Mutational analysis of an antibody Fv against a DUF6883 domain

The target is a DUF6883 domain-containing protein from Cytophagales.

Target sequence: MPGRENAIVEDSKIAGYLLNLQHPDGRSKAGFFLRAGFGLGQAEEFRELLLRQAMWHQVSKTEQTKFGTKYIIDGIVETPHHFSFNLRTVWMLGADSEQPKLVTAYPLTP

Starting Fv, with each chain numbered sequentially: VH: EVKLLESGPGLVAPSESLSITCTISGFSVTSASISWIRQPPGKGLEWLGVIGLDGKTGFNSLFKSRLSITRDNSKSQVFLEMDSLQTDDTAMYYCAKLDFNGKFDYWGQGTSVTVSS VL: EIVMTQSPKFMSTSIGDRVNITCKATQNVMKFLTWYQQKPGQSPQALIFLASKRNTGVPARFTGSGSGTDFTLTINNVKSEDLADYFCLQSPTRVMTFGSGTKLEIK

Computed backbone of the complex, before any changes:
Amino acid sequence: MPGRENAIVEDSKIAGYLLNLQHPDGRSKAGFFLRAGFGLGQAEEFRELLLRQAMWHQVSKTEQTKFGTKYIIDGIVETPHHFSFNLRTVWMLGADSEQPKLVTAYPLTP
Amino acid sequence: EVKLLESGPGLVAPSESLSITCTISGFSVTSASISWIRQPPGKGLEWLGVIGLDGKTGFNSLFKSRLSITRDNSKSQVFLEMDSLQTDDTAMYYCAKLDFNGKFDYWGQGTSVTVSS
Amino acid sequence: EIVMTQSPKFMSTSIGDRVNITCKATQNVMKFLTWYQQKPGQSPQALIFLASKRNTGVPARFTGSGSGTDFTLTINNVKSEDLADYFCLQSPTRVMTFGSGTKLEIK
Repeated sequence: MPGRENAIVEDSKIAGYLLNLQHPDGRSKAGFFLRAGFGLGQAEEFRELLLRQAMWHQVSKTEQTKFGTKYIIDGIVETPHHFSFNLRTVWMLGADSEQPKLVTAYPLTP
Repeated sequence: EVKLLESGPGLVAPSESLSITCTISGFSVTSASISWIRQPPGKGLEWLGVIGLDGKTGFNSLFKSRLSITRDNSKSQVFLEMDSLQTDDTAMYYCAKLDFNGKFDYWGQGTSVTVSS
Repeated sequence: EIVMTQSPKFMSTSIGDRVNITCKATQNVMKFLTWYQQKPGQSPQALIFLASKRNTGVPARFTGSGSGTDFTLTINNVKSEDLADYFCLQSPTRVMTFGSGTKLEIK
């Protein structure tokens, strides 16, 4: 992924979406991440996990959009509860940007 | 309880190969990344390489041409192999567990390797 | 490969002093920088991870700061048990690098 070392996970994406049990589109994801050991008190560690997953793994899929390029990265990660799972992260790199931004993340089901 | 234990030959002749085993208990070898690290006498730490929980490896570029890292999941063991040893490869050799925060949270006690004729 | 330049190489200090140890990376490592302490005859132990977070059991007098390329470990109110070698580690990718180390001696 171009610019992966400059990638951004916005605070609103963490507390407002991926770790928000009340978010209409993100609540099932939030439920999983909370059970994995990522509560709001671990928001910074969760951000760094997402960034590290994008640094460690190859791009699995690329999708062109009118807003830029979407990058999908699948990779196995460890959790605070000492189990591992396959995580999908989705990043958007705008046409004139050098910083991919996290769109979403979720576990890949067995 | 998490433990890592290195087992190696102690003494190796110049130009010979080194094989060290890291035996792991208290966690699954497939749920964490394991690195090999060495420390020459009186000197600093040198990172050698890693095997990730998915089995993919990374190596220090200075050693990449003569290193191999493999694992046996059924025996809970990780192996370091290094070819063409010279006297400056004399060091304490460690295996260490990398956690999800990118730190080595558990280290073996190390095994001493001396390269001498 | 990312080079870690650590300074100073040697430092002699007195009990109660404040000590700063620095690491500089040749490339952006974000916050993926860990500080290790190695006491004589022991394996290294993590002090500070993610540039600034104290590991379990580490006294508050150890602090870390920085991100990107410039990082500092600060030891406030140095104690006799702080006699050790100190190392930084960069780890954003599968290829990691230790700093060259700092030997801290107590007068």

All structures and binding outcomes here are computed predictions, unsupported by any experimental measurement of affinity.

(1) If heavy A32L/light F32Y is applied to the starting design, binding is predicted to go down. Heavy Ala32 only grazes the target's Glu78, and leucine finds no steady partner. Light Phe32 lies against the target's helical residues Glu48 and Arg52, whereas tyrosine exchanges this packing for a hydrogen bond to Glu48. Light Lys31 gains a salt bridge, but light Lys53 loses one, and packing by heavy Phe100 and light Leu50 thins. The polar gains apparently do not repay these losses, and the starting sequence remains the working design.

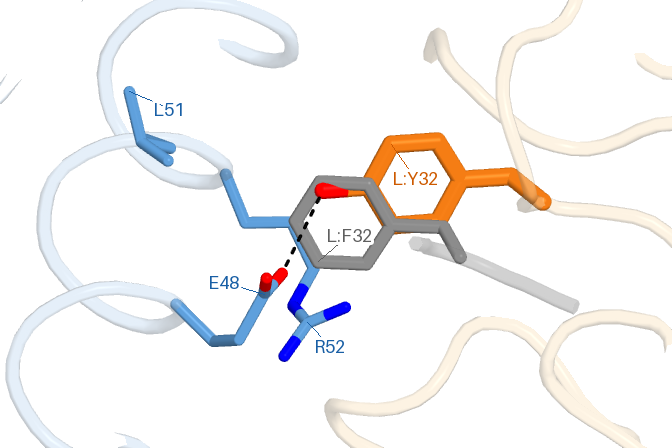
Light F32Y beside target Glu48, Leu51 and Arg52, with the old side chain gray, the new one orange and target residues blue. Dashes in these pictures mark polar contacts in a single prediction; the description keeps to bonds found in a majority of the models.

(2) The light T93L form is predicted to perform worse than the working design. In CDR-L3, threonine hardly reaches the target's Met55 and Trp56. Leucine packs against Met55, as light Pro92 now does, and light Lys53 gains a salt bridge to target Glu45. These added contacts do not explain the decline, and the mutation is dropped.

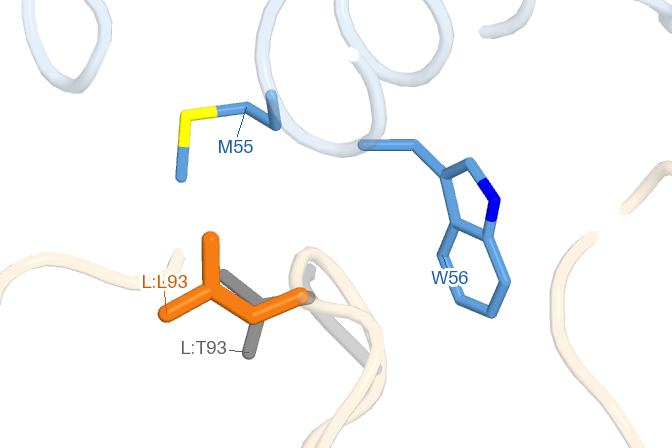
Light T93L with target Met55 and Trp56.

(3) For heavy T30F, the predicted outcome is a gain of affinity. This CDR-H1 position makes only glancing contact with target Ser84, as either threonine or phenylalanine. The new packing appears elsewhere, between heavy Leu53 and target Val77 and between light Leu50 and target Glu45. The benefit may therefore be indirect, perhaps a small change in how the Fv sits. The variant becomes the working design.

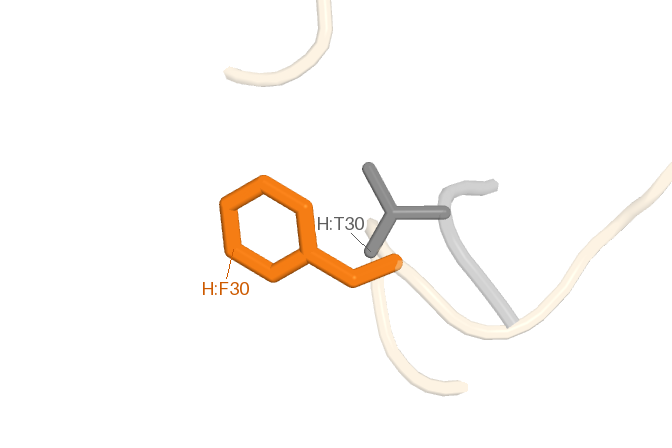
Heavy T30F, with no target residue near enough to be drawn.

(4) The expectation is that heavy L53P/light P92D greatly weakens binding. In the working design, heavy Leu53 of CDR-H2 covers the target's Ile76, Val77 and Glu78, and the backbone of light Pro92 hydrogen-bonds to target Trp56. The variant has no reliable modelled pose, so its contacts cannot be read. Both mutations alter backbone freedom, and one brings a charge near a hydrophobic patch, but this pair alone cannot separate the causes. It is set aside.

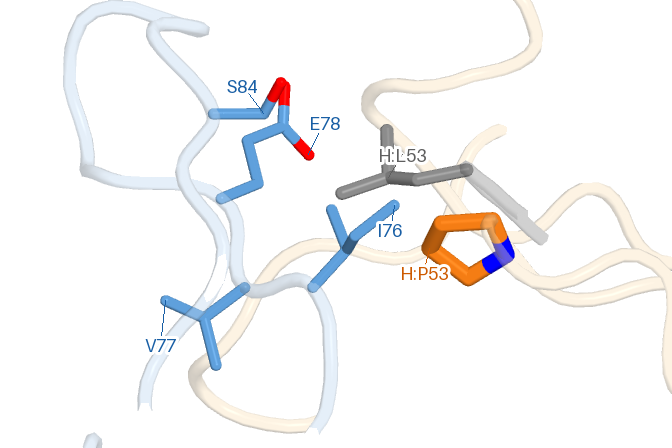
Heavy L53P with target Ile76, Val77, Glu78 and Ser84.

(5) With light N28D/F32Y, binding is predicted to fall sharply, and no dependable pose emerges. Light Asn28 had hydrogen-bonded to the target's Asn6 and the backbone of Glu5, while light Phe32 lay against Glu48, Leu51 and Arg52. Aspartate lacks the amide donor and could be repelled by Glu5. Light Tyr32 has now appeared in two unfavorable variants, though never alone. Neither mutation is kept.

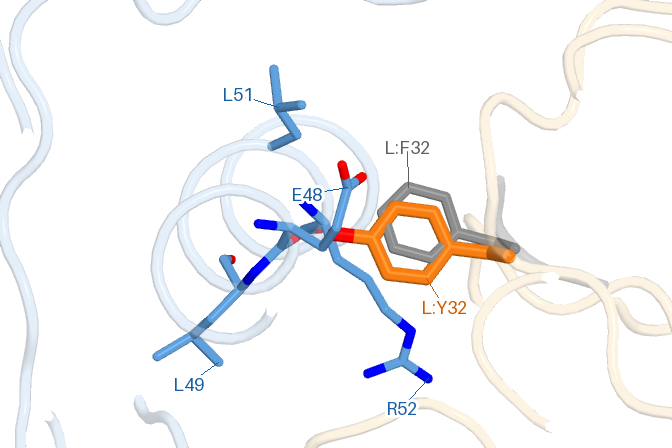
Light F32Y, with the variant laid onto the earlier design's pose, beside target Glu48, Leu49, Leu51 and Arg52.

(6) The heavy L53F/D99L form performs far worse than the working design in the prediction. A rigid ring replaces the leucine on target Ile76, Val77 and Glu78, and CDR-H3 loses an aspartate that only skirted target Arg52 and Glu78. The variant cannot be placed with confidence, so crowding at the strand and an altered CDR-H3 shape remain conjectures. The working design stands.

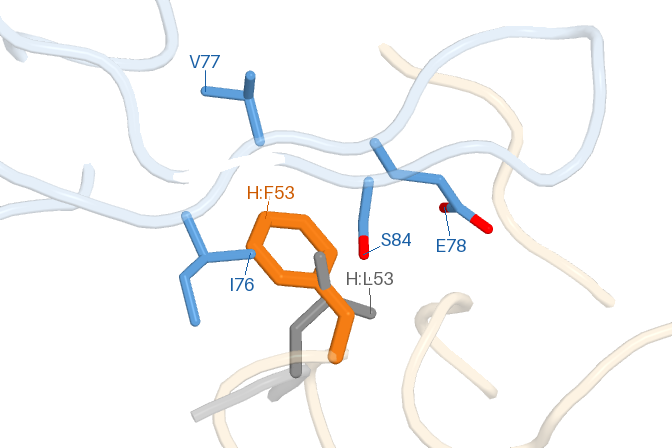
Heavy L53F with target Ile76, Val77, Glu78 and Ser84.

(7) For heavy L53Y/light N28T, a loss of affinity is predicted. Heavy Tyr53 keeps target Ile76 and reaches Trp56, but gives up Val77 and Glu78. Light Thr28 holds neither of asparagine's hydrogen bonds, and light Phe32 slips off target Leu51. Either the shifted packing or the missing polar contacts could be responsible, and both mutations are discarded.

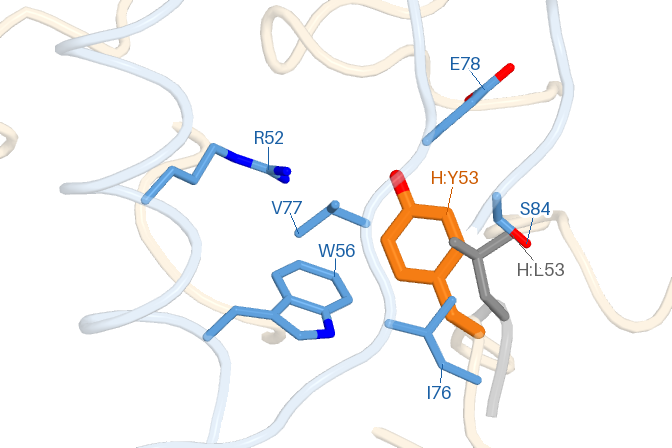
Heavy L53Y with target Arg52, Trp56, Ile76, Val77, Glu78 and Ser84.

(8) Heavy L53P/light P92M is expected to strengthen binding. Heavy Pro53 rests on target Ile76 and Ser84, leaving Val77 and Glu78. Nearby, heavy Ser31 gains packing on Phe83 and heavy Ser33 a backbone hydrogen bond to Glu78. Light Met92 trades proline's backbone bond to Trp56 for packing on Met55. Light Ser91 moves its backbone bond from Arg52 to Trp56, while light Asn28 loses its bond to Glu5 and light Met30 leaves Met55. This variant differs from variant 4 only at light 92, so methionine is much preferred to aspartate there, plausibly because Met55 offers a nonpolar surface. Both mutations enter the working design.

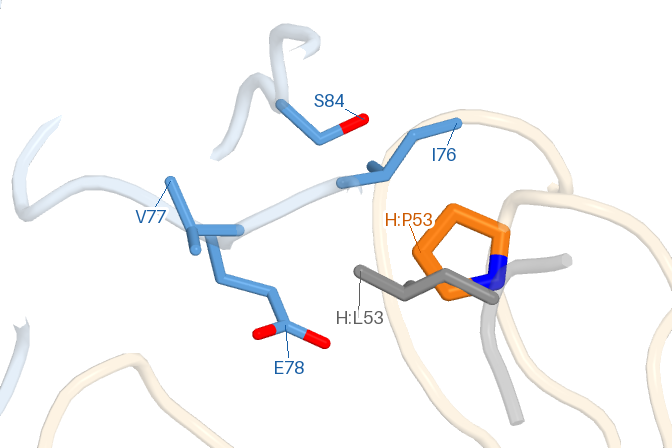
Heavy L53P with target Ile76, Val77, Glu78 and Ser84.

(9) If heavy P53A/light K53R is introduced, predicted binding goes down. Alanine scarcely reaches target Ile76 and Ser84, on which heavy Pro53 packs. In CDR-L2, arginine preserves the charge of light Lys53 but largely loses its contact with target Glu44 and Glu45. Fit seems to matter beyond small size or positive charge, and the variant is not retained.

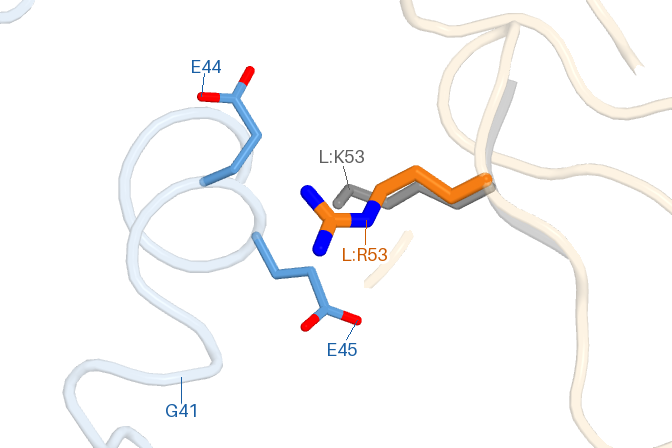
Light K53R with target Gly41, Glu44 and Glu45.

(10) The heavy S33T/light R94K form is computed to perform on a par with the working design. Heavy Thr33 keeps serine's backbone bond to target Glu78, adds another hydrogen bond to it, and packs on Trp56. Light Lys94 still lies against Trp56 but lacks arginine's bond to its backbone. The changes could cancel or each be negligible, and neither is adopted.

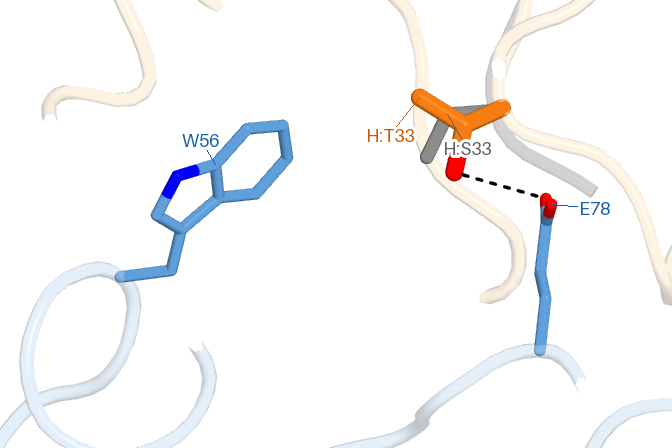
Heavy S33T with target Trp56 and Glu78.

(11) For heavy P53Y/Y106N, the prediction is a loss of affinity. Heavy Tyr53 keeps target Ile76, leaves Ser84, and both packs on and hydrogen-bonds to Glu78. Heavy Asn106 loses tyrosine's marginal contact with His82. Meanwhile, heavy Ser31 parts from Phe83 and heavy Ser33 loses its backbone bond to Glu78, suggesting that the larger ring holds CDR-H1 away from the strands. The working design is unchanged.

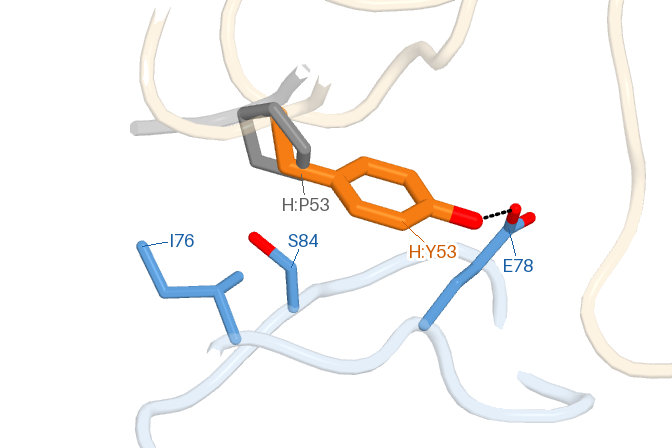
Heavy P53Y with target Ile76, Glu78 and Ser84.

(12) The expectation for heavy D99A/light L50V is weaker binding. Alanine removes the already faint contacts of heavy Asp99. Light Leu50 spans target Glu45 and Glu48, but the shorter valine reaches only Glu48. Heavy Asn101 also leaves Glu45, although heavy Pro53 gains Glu78. Poorer coverage of the helix around Glu45 is a plausible cause, and the pair is dropped.

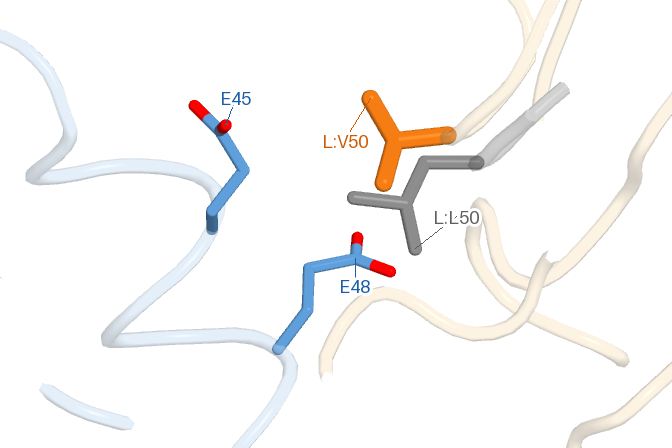
Light L50V with target Glu45 and Glu48.

(13) If light R94K is applied alone, binding is predicted to stay about flat. Lysine again keeps the packing on target Trp56 and loses the bond to its backbone, while light Met30 regains Met55. That hydrogen bond thus appears dispensable, and by comparison heavy S33T probably contributes little in variant 10. Arginine stays in the working design.

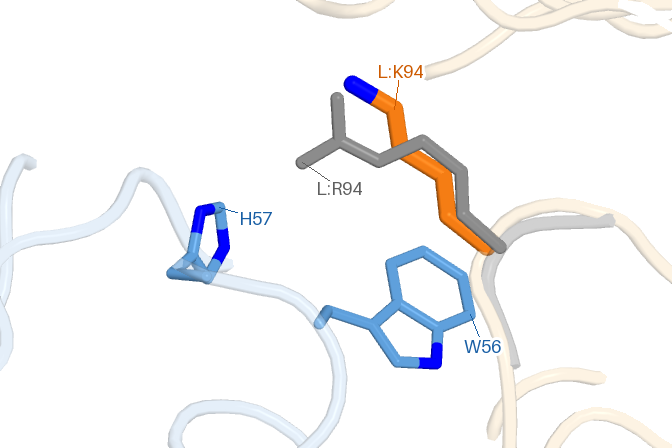
Light R94K with target Trp56 and His57.

(14) The heavy F30D/P53F form is predicted to perform far worse than the working design. Heavy Phe30 by now makes a backbone hydrogen bond to target Ser84, which aspartate loses. Heavy Phe53 covers Ile76, Val77 and Glu78, and heavy Asn101 gains a backbone bond to Arg52. However, the same heavy Ser31 and Ser33 contacts vanish as in variant 11, and light Arg94 stops packing on Trp56. Bulk at heavy 53 may again displace CDR-H1, though the new charge could share the blame. Neither mutation is kept.

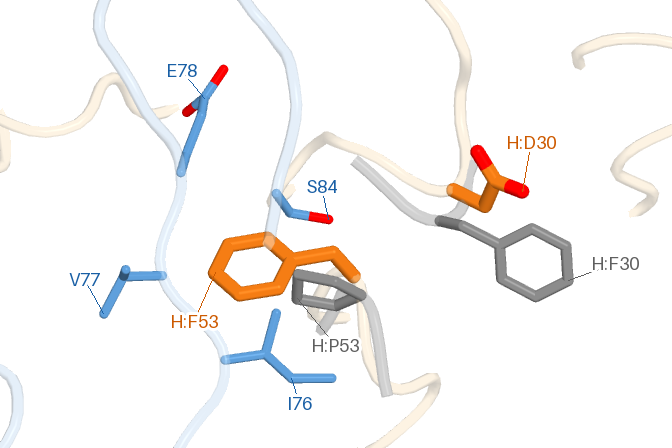
Heavy F30D/P53F with target Ile76, Val77, Glu78 and Ser84.

(15) For heavy K97F/light L50Y, the predicted outcome is a large loss of affinity. Heavy Phe97 packs on target His82, which lysine only brushed, but removes a positive charge near Glu78. Light Tyr50 keeps Glu45 and replaces packing on Glu48 with a hydrogen bond. The light chain gains further contacts, yet heavy Phe30 and Ser33 lose their backbone bonds and heavy Leu98 leaves Trp56. The Fv seems to shift at the heavy chain's expense, and the variant is set aside.

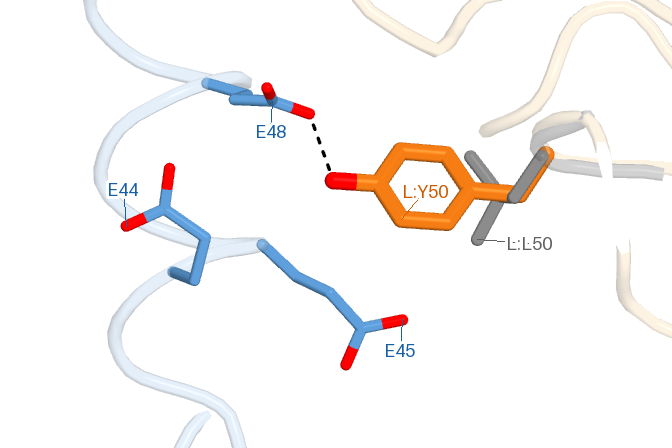
Light L50Y, with the old binder laid onto the new pose, beside target Glu44, Glu45 and Glu48.

(16) Heavy F30E/F100M is expected to weaken binding. Heavy Glu30 loses the backbone bond to target Ser84. In CDR-H3, heavy Phe100 sits among Phe38, Glu78, Thr79 and Pro80, with a backbone bond to Arg52. Methionine keeps Phe38 and Pro80 and reaches Glu45 and Leu49, but gives up the rest. Heavy Ser33 and Asn101 also lose contacts. A flexible chain may fill this pocket less well than a ring, although its effect is not isolated. The working design is retained.

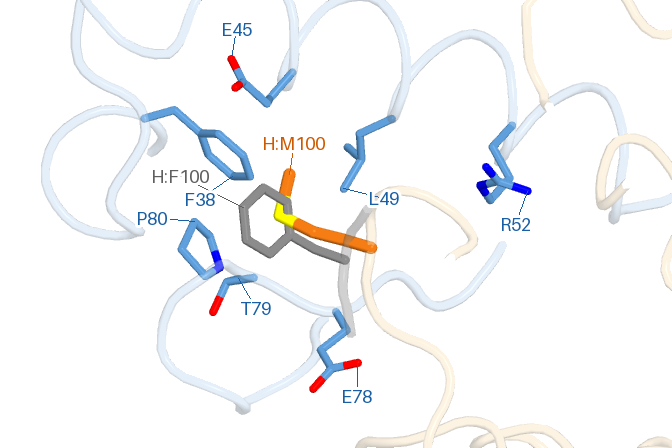
Heavy F100M with target Phe38, Glu45, Leu49, Arg52, Glu78, Thr79 and Pro80.

(17) If heavy F30L/light S91D is applied, binding is predicted to go up. Light Asp91 keeps serine's backbone bond to target Trp56 and adds a salt bridge to Arg52. Heavy Asn101 gains a backbone bond to Arg52, and light Met30 returns to Met55. Heavy Leu30 loses the bond to Ser84, so that loss need not have caused the declines in variants 14 and 16. The charge pair is the likeliest source of the gain, though it is not tested alone. Both mutations are carried forward.

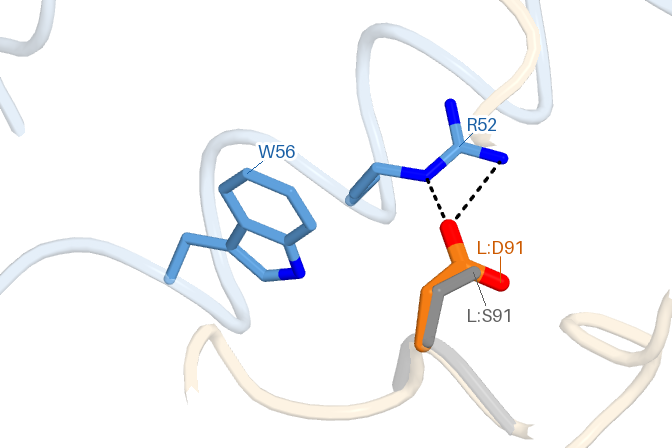
Light S91D with target Arg52 and Trp56.

(18) The heavy P53I/F100V form performs far worse than the working design in the prediction. Heavy Ile53 leaves target Ser84 for Val77 and Glu78 while keeping Ile76. Heavy Val100 retains Leu49, Glu78, Pro80 and the backbone bond to Arg52, but no longer reaches Phe38 or Thr79. Heavy Ser33 loses both bonds to Glu78, and light Met30 leaves Glu5. An underfilled pocket and a displaced CDR-H1 could both contribute, and the pair is discarded.

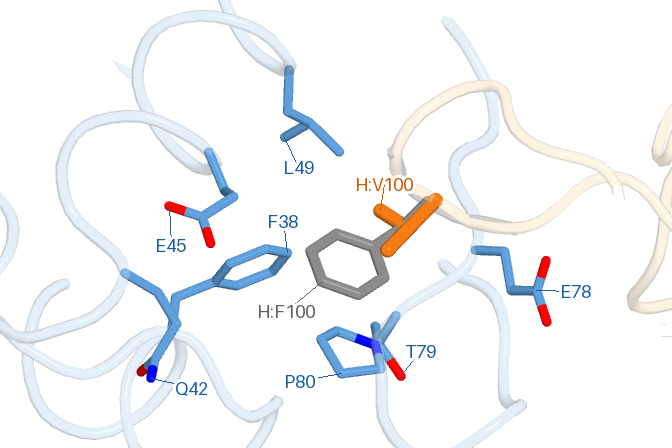
Heavy F100V with target Phe38, Gln42, Glu45, Leu49, Glu78, Thr79 and Pro80.

The best design overall is variant 17, which carries heavy T30L/L53P and light S91D/P92M. It is predicted to bind far better than the starting design, with a confidently modelled interface.

Final sequence: VH: EVKLLESGPGLVAPSESLSITCTISGFSVLSASISWIRQPPGKGLEWLGVIGPDGKTGFNSLFKSRLSITRDNSKSQVFLEMDSLQTDDTAMYYCAKLDFNGKFDYWGQGTSVTVSS VL: EIVMTQSPKFMSTSIGDRVNITCKATQNVMKFLTWYQQKPGQSPQALIFLASKRNTGVPARFTGSGSGTDFTLTINNVKSEDLADYFCLQDMTRVMTFGSGTKLEIK

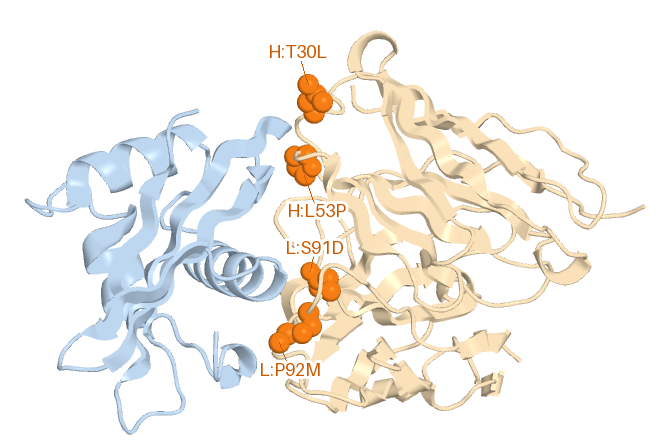
The final complex, with the target pale blue, the binder pale orange and side chains that differ from the start as orange spheres.

On the heavy chain, the predictions favor phenylalanine at 100, filling the pocket of target Phe38, Leu49, Glu78, Thr79 and Pro80. They favor a compact proline at heavy 53, on target Ile76 and Ser84, which appears to let heavy Ser31 and Ser33 reach Phe83 and Glu78. Heavy Lys97 supplies a counter-charge to Glu78, and heavy 30 fares best with a hydrophobic residue despite little direct contact.

On the light chain, they favor aspartate at 91 opposite target Arg52 and methionine at 92 against Met55. Light Phe32 and Leu50 cover the helix around Glu48, and light Lys31 and Lys53 pair with Glu44. Target Trp56 is held by heavy Leu98, light Met96 and a long side chain, arginine or lysine, at light 94.

The predictions disfavor aspartate at light 92 and leucine at light 93. With less certainty, since these mutations appear only in pairs, they argue against aromatic residues, isoleucine or alanine at heavy 53, acids at heavy 30, smaller or flexible residues at heavy 100, and tyrosine at light 32 or 50. Added local contacts do not ensure a better prediction, particularly when they cost the heavy chain its hold on the target's strands.